# Mutating an antibody Fv against a 4'-phosphopantetheinyl transferase

The starting design is an antibody Fv that meets a 4'-phosphopantetheinyl transferase family protein from an unclassified Mesorhizobium with both its heavy and light chains. All structures and outcomes here come from computer modelling, not experiment.

Target sequence, possibly a single domain: MTANQRERALIARQTALPPDRLATLLFSAKETLFKGLYPVVRRFFGFDCAELRTPPANRCLRLHLTQTLCRELPAGESYDIRFNTTADWVLTWLAVHRLLRQA

Starting design, numbered sequentially along each chain: VH: EVQLVESGGALVQPGRSLRLSCAASGFTLRILSMHWVRQAPGKGLEWVSGIRLISGSIGYADSVKGRFTISRDNAKNSLYLQVNSLRAEDTALYYCVKLGQDDDEYSDYPNKLYYWGQGTLVTVSS VL: DIVMTQFPLSLPVTPGEPASISCRSSQSLVTFNGDNLLDWYLQKPGQSPQLLIYLVSNRFSGVPDRFSGSGSGTDFTLKISRVEAEDVGVYYCMQSFGWPTFGQGTRLEIK

Structure prediction before any mutation:
Amino acid sequence: MTANQRERALIARQTALPPDRLATLLFSAKETLFKGLYPVVRRFFGFDCAELRTPPANRCLRLHLTQTLCRELPAGESYDIRFNTTADWVLTWLAVHRLLRQA
Amino acid sequence: EVQLVESGGALVQPGRSLRLSCAASGFTLRILSMHWVRQAPGKGLEWVSGIRLISGSIGYADSVKGRFTISRDNAKNSLYLQVNSLRAEDTALYYCVKLGQDDDEYSDYPNKLYYWGQGTLVTVSS
Amino acid sequence: DIVMTQFPLSLPVTPGEPASISCRSSQSLVTFNGDNLLDWYLQKPGQSPQLLIYLVSNRFSGVPDRFSGSGSGTDFTLKISRVEAEDVGVYYCMQSFGWPTFGQGTRLEIK
């Protein structure tokens, strides 16, 4: 079983989504995480740099870094990606501490 | 100007507690990963505890786990270290710090991306 | 925890001569894109530590070019091409691959 297949199976344990929606949710969650982290990393990094290791809880997917991306983002750190679904769409967003630079 | 000012260090007996404080000015603590580093008299630097910016994760050195608690008060722009069950080996100058250098492009701040306070002295003696 | 080992721990140097300090980590400090999360600090007598070199080889602002850093993975070196009196102090390597840890320090002295 591939890592992606294992991750989708974890989501399926706590949701009633069809297989294509599981894939969409997982993709959306990883995309959301990487867009949120890119300003800190400032280097391209792939979806294999994060993985889901537990079933969703409270409409959150907890993603873990599989590699150290930079000094602020070590391997093993986790991030909660919140999600909501309807029959027609999937929405994910990242609840992080503020990343904005200040003067 | 950017300043980190530690306070709360004192001479205390073993088993007692202190609350170390770090007041920041010239920048906002909640947007930086922050750490406590200590240095025993005549000895090297030892990382004690930290809070990561993005995840909010908190870490402790093995020598202080279960006895020390790091926290942050954003309204007061302050970092704290509650130090309980103090031992003689905890005697040290305690620094509030931002470690390392981030990339220049990421540093929109008018000030440096790393900071060390002057330290606050904790002496544990019977 | 990642253990950082420095040598030598004491380094007496004649002014004008080169100096070299080694730092070894108990595991690789390499990130996904090849960066090594290893910094060098200098603590001058009576002062707080100051950042000298970041990410192995980048001199912090205001650091003279006689200071250089090199290495990768687990083995790192700080070199001073010509030691000056103002260089006395204790040099620490530090990793930030995980929660930070420091080497024991190398005390550089003028003999």
């Amino acid at each position: 079983m591939t890592a992606n297949q294992r991750e989708r199976a974890l989501i399926a344990r706590q949701t009633a989504l069809p297989p294509d929606r599981l894939a969409t949710l997982l993709f959306s969650a990883k995309e959301t995480l990487f867009k949120g982290l890119y300003p800190v990393v400032r280097r391209f990094f792939g979806f294999d740099c994060a993985e889901l290791r537990t079933p969703p809880a409270n409409r959150c997917l907890r993603l873990h870094l599989t590699q150290t991306l930079c000094r602020e983002l070590p391997a093993g750190e986790s991030y909660d990606i919140r999600f909501n679904t309807t029959a027609d769409w999937v929405l994910t967003w990242l609840a992080v501490h503020r990343l904005l630079r200040q003067a | 100007e950017v300043q980190l000012v530690e306070s709360g260090g004192a001479l205390v007996q073993p088993g007692r507690s202190l609350r170390l404080s770090c007041a920041a000015s010239g920048f906002t603590l909640r947007i930086l990963s922050m750490h406590w580093v200590r240095q025993a008299p005549g000895k090297g630097l030892e990382w004690v505890s930290g809070i990561r910016l993005i995840s909010g994760s908190i870490g402790y050195a093995d020598s202080v786990k279960g006895r020390f608690t790091i926290s942050r008060d954003n309204a007061k722009n302050s970092l704290y270290l509650q130090v309980n069950s103090l031992r003689a080996e905890d005697t040290a100058l305690y620094y509030c710090v931002k470690l390392g250098q981030d990339d220049d492009e990421y540093s929109d701040y008018p000030n440096k991306l790393y900071y060390w306070g002057q330290g606050t002295l904790v002496t544990v003696s019977s | 925890d990642i253990v950082m080992t420095q040598f030598p721990l004491s380094l007496p140097v004649t002014p004008g001569e080169p100096a070299s300090i080694s730092c070894r980590s108990s595991q690789s400090l390499v990130t996904f894109n090849g960066d090594n999360l290893l910094d060098w600090y200098l603590q001058k007598p009576g002062q707080s530590p100051q950042l000298l070199i970041y990410l192995v080889s980048n001199r912090f602002s205001g650091v003279p070019d006689r200071f250089s850093g090199s290495g990768s993975g687990t083995d790192f070196t700080l070199k001073i091409s010509r030691v000056e009196a103002e260089d006395v102090g204790v040099y620490y390597c530090m990793q930030s691959f995980g929660w930070p840890t420091f080497g024991q320090g190398t005390r550089l002295e003028i003999k």

Heavy Arg52, Ser55 and Ser57 form polar bonds with target Glu77, and heavy Ser33 with target Glu72. Light Asp39 and Ser96 hold target Arg71, while light Phe32 lies against a largely hydrophobic patch around target Phe45 and Leu69.

## Light Asn33 to Phe and Phe97 to Ala

Light Asn33 in CDR-L1 only grazes target Arg43, and light Phe97 in CDR-L3 rests on target Thr68. The design is a better predicted binder and becomes the running best. Phe33 lies against target Val41, Arg43, Phe45 and Leu69, light Asp35 gains a salt bridge to Arg43, and Ala97 makes little contact. Covering the hydrophobic patch probably helps, although neither mutation is tested alone.

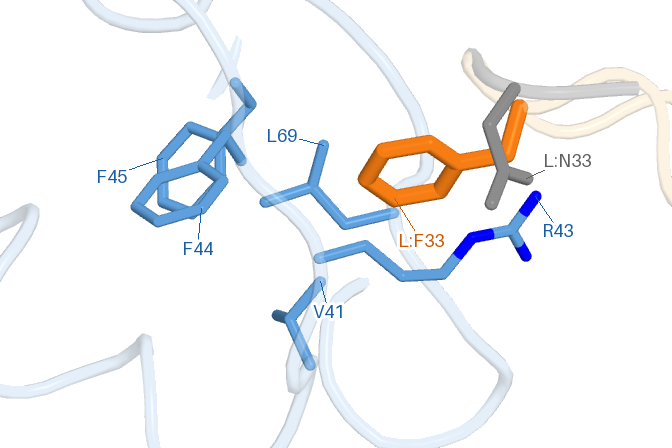
Light Asn33 to Phe near target Val41, Arg43, Phe45 and Leu69, with the old side chain gray, the new one orange and the target blue. Throughout, dashed lines are the polar contacts of just the one model drawn; the text follows the consensus of the predictions, so the two can differ.

## Heavy Ile54 to Tyr and Ser55 to Ala

In CDR-H2, heavy Ile54 touches target Val40, Leu73, Tyr79 and Val96, and heavy Ser55 hydrogen-bonds to target Glu77. This pair gives a poorer predicted binder. Tyr54 moves to target Gly36 and Leu37, and Ala55 lacks the bonding hydroxyl. The ring may fit the isoleucine's hydrophobic site badly.

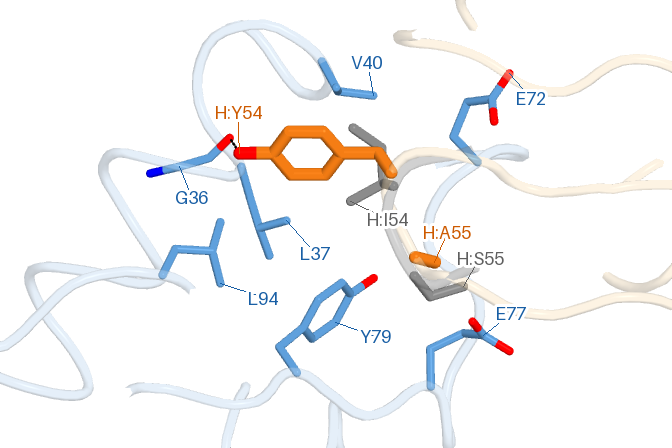
Heavy Ile54 to Tyr and Ser55 to Ala near target Gly36, Leu37, Glu77 and Tyr79.

## Light Leu37 to Tyr

Light Leu37 in CDR-L1 leans on target Arg71. Tyrosine here makes a poorer predicted binder. It also reaches target Cys70, but light Thr31 loses target Leu69, suggesting that the ring unsettles its loop.

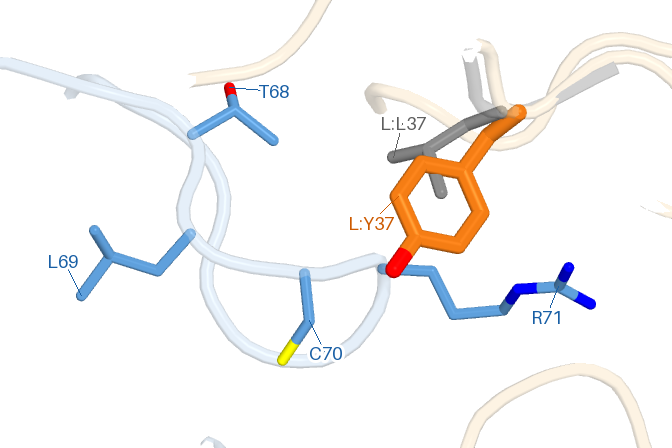
Light Leu37 to Tyr beside target Cys70 and Arg71.

## Heavy Gly56 to Leu, Glu105 to Tyr and Tyr106 to Gly

Heavy Gly56 in CDR-H2 has no lasting contact, while heavy Glu105 and Tyr106 in CDR-H3 now only skim target Arg42. The result is a better predicted binder, and all three mutations carry forward. Tyr105 lies along target Arg43 and hydrogen-bonds to it, Leu56 brushes target Leu99 and Leu100, and heavy Arg52 and Gln101 gain bonds to target Arg71. Tyrosine suits arginine, offering both a flat face and a hydroxyl, but its share of the gain is unknown.

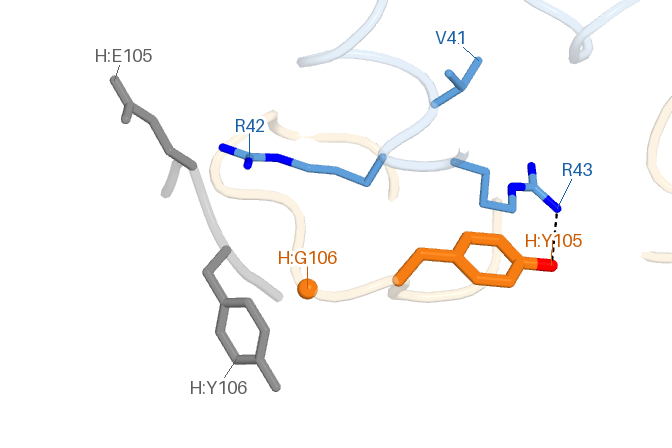
Heavy Glu105 to Tyr and Tyr106 to Gly near target Arg42 and Arg43, with the old binder overlaid on the new pose.

## Heavy Lys112 to Gln and light Asp35 to Glu

Heavy Lys112 in CDR-H3 stays off the target, whereas light Asp35 pairs with target Arg43. The design is a poorer predicted binder. Glu35 keeps that salt bridge and Gln112 remains out of contact, but heavy Asp102 loses its bridge to target Arg71, so the cost may be indirect.

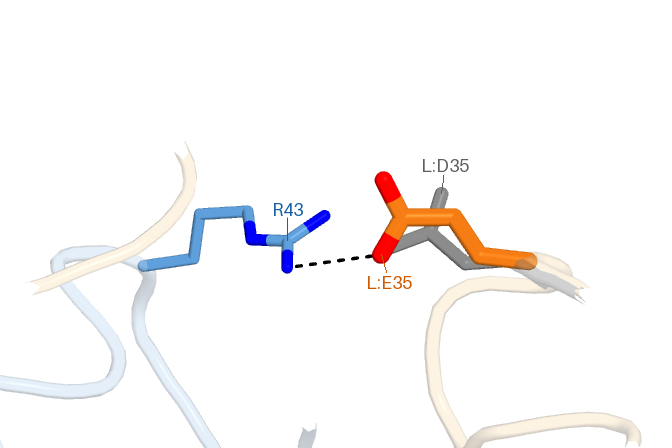
Light Asp35 to Glu beside target Arg43.

## Heavy Ile54 to Met, light Phe32 to Ile and Asp35 to Tyr

Heavy Ile54 occupies its hydrophobic site, light Phe32 touches target Phe45, Cys49, Gln67 and Leu69, and light Asp35 pairs with target Arg43. A poorer predicted binder results, and it sits differently. Met54 retains only target Val40, Ile32 loses Phe45, and Tyr35 cannot form the salt bridge. Any of these losses could contribute.

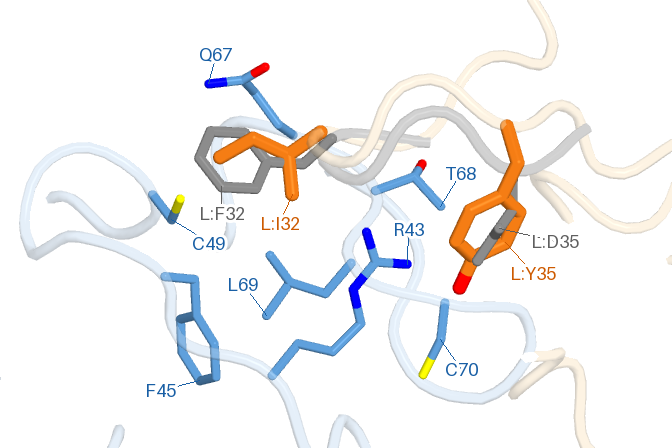
Light Phe32 to Ile and Asp35 to Tyr near target Arg43, Phe45, Cys49 and Leu69.

## Heavy Ser55 to Tyr and light Thr31 to Met

Heavy Ser55 contacts target Glu77 and Tyr79, and light Thr31 in CDR-L1 contacts target Thr68 and Leu69. This design is a much poorer predicted binder. No reliable binding arrangement emerges, so crowding by the larger side chains is only a guess.

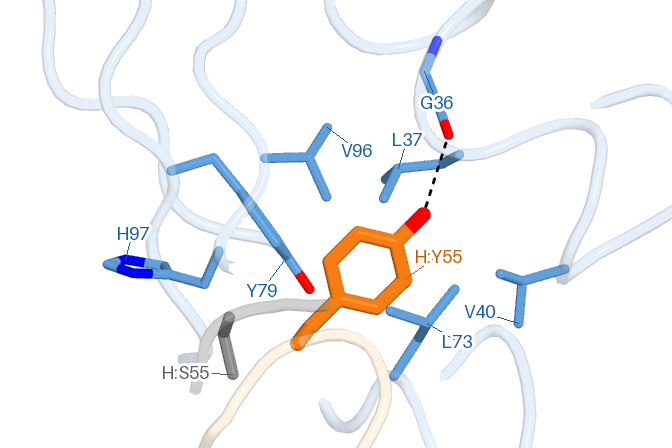
Heavy Ser55 to Tyr, with target Leu37, Val40, Leu73 and Tyr79 drawn.

## Heavy Gly100 to Ser and Tyr105 to Phe

In CDR-H3, heavy Gly100 grazes target Arg71, and heavy Tyr105 bonds to target Arg43. The mutant is a poorer predicted binder. Ser100 adds little, Phe105 moves to target Val40, and the Fv repositions, losing the bonds from heavy Arg52 and Gln101 to Arg71. The missing hydroxyl may matter in this arrangement, though it is not tested alone.

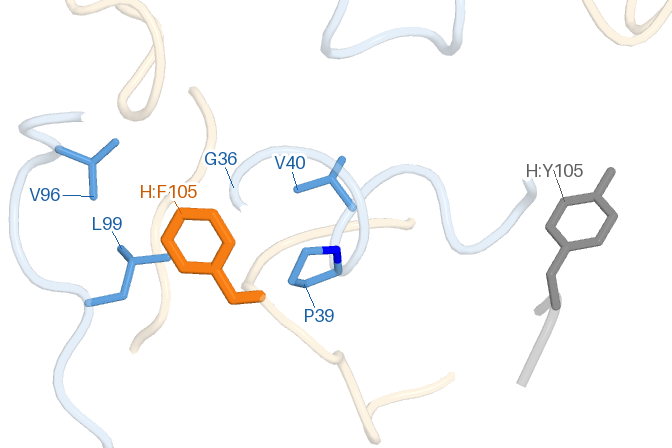
Heavy Tyr105 to Phe near target Pro39 and Val40, with the old binder overlaid on the new pose.

## Heavy Ile31 to Asp

Heavy Ile31 in CDR-H1 has no consistent target contact. With aspartate, the design is a comparable predicted binder, and the running best stands. Asp31 just reaches target Val96. The heavy Arg52 and Gln101 bonds to target Arg71 disappear here too, so they seem dispensable.

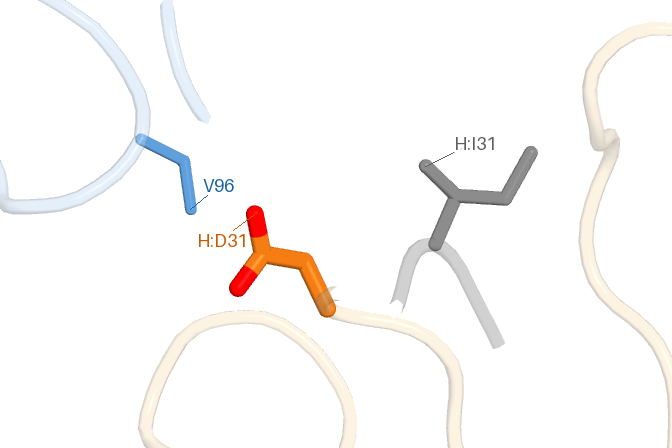
Heavy Ile31 to Asp near target Val96, with the old binder overlaid on the new pose.

## Heavy Leu29 to Gly

Heavy Leu29, also in CDR-H1, lies away from the target. Glycine yields a better predicted binder, which becomes the running best. Gly29 makes no lasting contact either, but the Fv resettles: heavy Leu32 meets target Val40, heavy Arg52 meets target Glu72, and heavy Ile54 trades Val40 for target Leu37. The effect appears indirect, perhaps through the loop's shape.

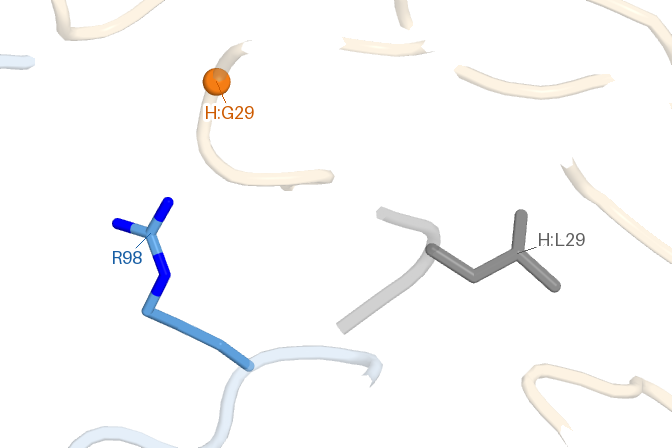
Heavy Leu29 to Gly, with target Arg98 drawn and the old binder overlaid on the new pose.

## Heavy Gly26 to Tyr, Leu99 to Phe and light Ser96 to Asn

Heavy Gly26 is off the interface, heavy Leu99 in CDR-H3 touches target Glu72, and light Ser96 in CDR-L3 bonds to target Arg71. The design is neither a better nor a poorer predicted binder and is set aside. Tyr26 stays clear, Phe99 adds contact with Arg71, and Asn96 keeps its bond while adding a backbone bond to Glu72. The loss of heavy Asp102's bond to target Arg42 may offset these gains.

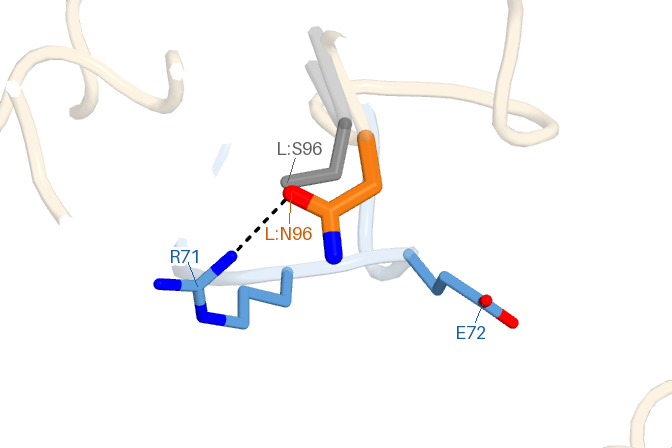
Light Ser96 to Asn beside target Arg71 and Glu72.

## Heavy Gly29 to Leu, Met34 to Glu and Tyr105 to Glu

Heavy Gly29 and Met34 in CDR-H1 lack stable contacts, and heavy Tyr105 now rests on target Arg42. The outcome is a similar predicted binder, which is not kept. Leu29 and Glu34 stay clear, Glu105 only skims Arg42, and heavy Leu53 gains contact with target His97. Since two earlier mutations are reversed, neither Gly29 nor Tyr105 appears essential in every context.

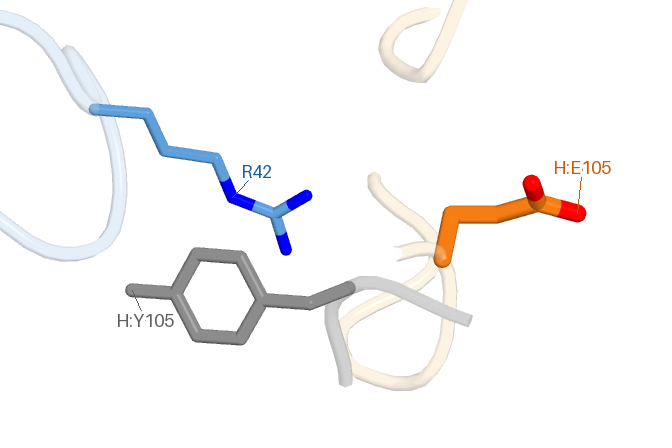
Heavy Tyr105 to Glu near target Arg42, with the old binder overlaid on the new pose.

## Light Ala97 to Leu

Light Ala97 brushes target Thr68 and Pro74. Leucine gives an equivalent predicted binder, so alanine stays. Leu97 sits against Thr68 while heavy Arg72 loses target His97, and extra bulk here seems to bring no net benefit.

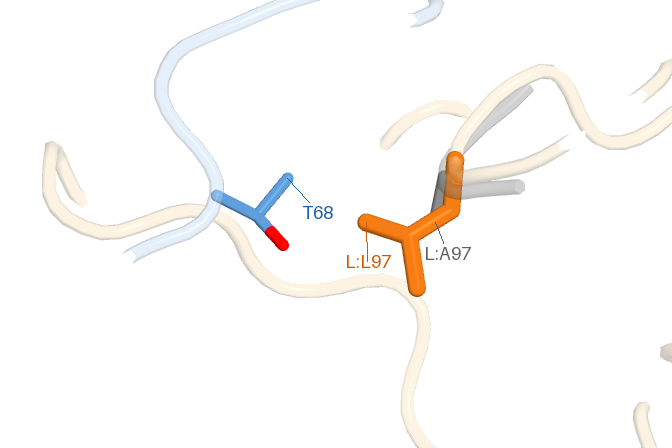
Light Ala97 to Leu beside target Thr68.

## Heavy Ser33 to Tyr and Leu53 to Ala

Heavy Ser33 in CDR-H1 bonds to target Glu72, and heavy Leu53 in CDR-H2 touches target Leu99. Together the mutations make a much poorer predicted binder. Tyr33 presses against target Arg71 and Glu72 without that bond, heavy Arg52 and Leu99 lose Glu72, and Ala53 falls out of contact. The ring probably disrupts the residues around the glutamate, though the shortened Leu53 may also count.

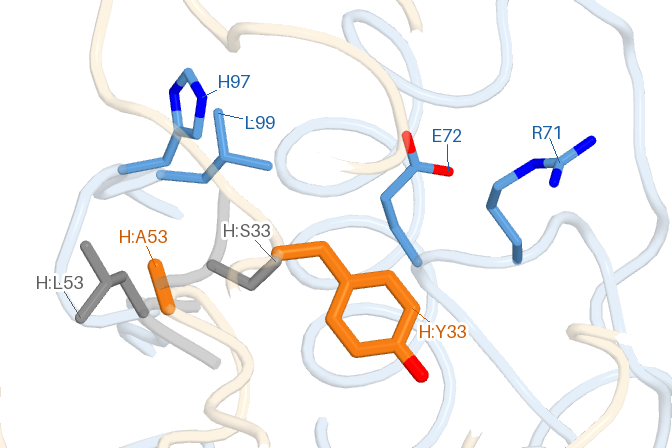
Heavy Ser33 to Tyr and Leu53 to Ala near target Arg71, Glu72 and Leu99.

## Heavy Ser33 to Asp and light Phe32 to Asp

Heavy Ser33 bonds to target Glu72, while light Phe32 covers the hydrophobic patch. The design is a far poorer predicted binder. Asp33 loses the bond and sets like charges together. Asp32 keeps the backbone bond to target Thr68 but loses target Phe45, Cys49 and Leu69. Both carboxylates are plausibly mismatched.

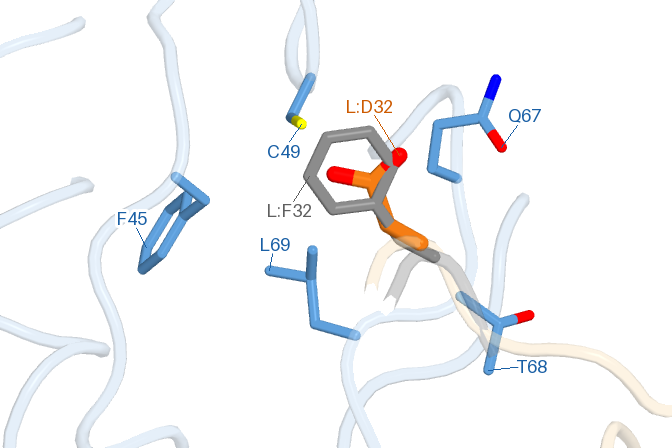
Light Phe32 to Asp near target Phe45, Cys49, Thr68 and Leu69.

## Heavy Gly29 to Tyr, Ile31 to Pro and Ser33 to His

Heavy Gly29 makes no contact, heavy Ile31 grazes target Leu99, and heavy Ser33 bonds to target Glu72. This combination is a poorer predicted binder. Tyr29 gains a hydrogen bond to target Arg101, Pro31 loses contact, and His33 touches Glu72 without bonding. Losing the serine's bond may again be costly, although proline could also distort the loop.

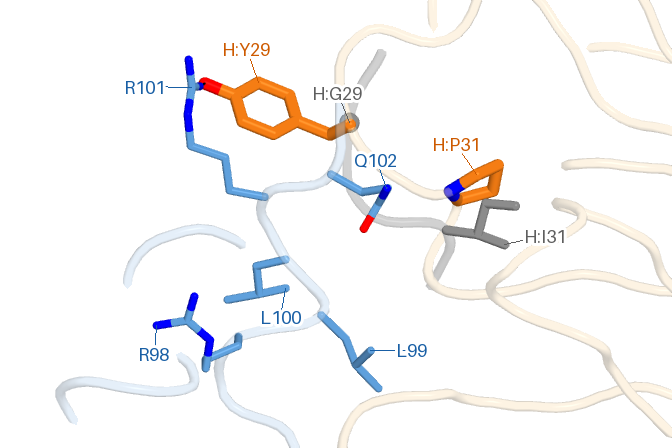
Heavy Gly29 to Tyr and Ile31 to Pro near target Leu99 and Arg101.

## Heavy Ser55 to Gly and Asp103 to Ser

Heavy Ser55 bonds to target Glu77, and heavy Asp103 in CDR-H3 skims target Arg42. The design is about as good a predicted binder as the running best and is not adopted. Gly55 only brushes target Tyr79, and Ser103 leaves the interface. The Ser55 bond thus seems expendable, perhaps because heavy Arg52 and Ser57 also engage Glu77.

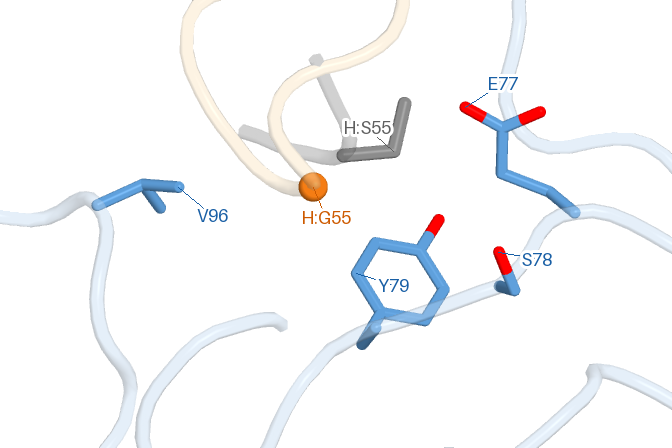
Heavy Ser55 to Gly near target Glu77 and Tyr79.

## The final design and what the target favors

The best design overall combines heavy Leu29 to Gly, Gly56 to Leu, Glu105 to Tyr and Tyr106 to Gly with light Asn33 to Phe and Phe97 to Ala. It is a far better predicted binder than the start, with a confidently modelled interface.

Final design: VH: EVQLVESGGALVQPGRSLRLSCAASGFTGRILSMHWVRQAPGKGLEWVSGIRLISLSIGYADSVKGRFTISRDNAKNSLYLQVNSLRAEDTALYYCVKLGQDDDYGSDYPNKLYYWGQGTLVTVSS VL: DIVMTQFPLSLPVTPGEPASISCRSSQSLVTFFGDNLLDWYLQKPGQSPQLLIYLVSNRFSGVPDRFSGSGSGTDFTLKISRVEAEDVGVYYCMQSAGWPTFGQGTRLEIK

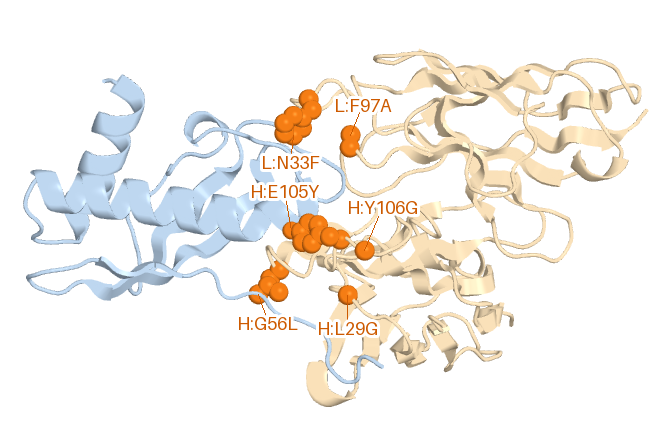
The final complex, with the target pale blue, the binder pale orange and side chains that differ from the start as orange spheres.

The predictions favor aromatic rings at light 32 and 33 over the target patch around Val41, Phe45 and Leu69. Beside it, light Asp35 and Asp39 complement target Arg43 and Arg71, and light 37 prefers leucine to tyrosine. On the heavy chain, they favor a small hydroxyl at position 33 for target Glu72, Arg52 between target Glu72 and Glu77, an aliphatic isoleucine at 54 against target Leu37 and Tyr79, and a small residue at 55. Heavy Gly29 and Tyr105 belong to the best design, but their value seems to depend on context.

The predictions disfavor designs with bulk or negative charge at heavy 33, a smaller or charged residue at light 32, or large side chains at heavy 55 and light 31. These warnings rest on combined mutations, so they are firmer for the combinations than for any single position.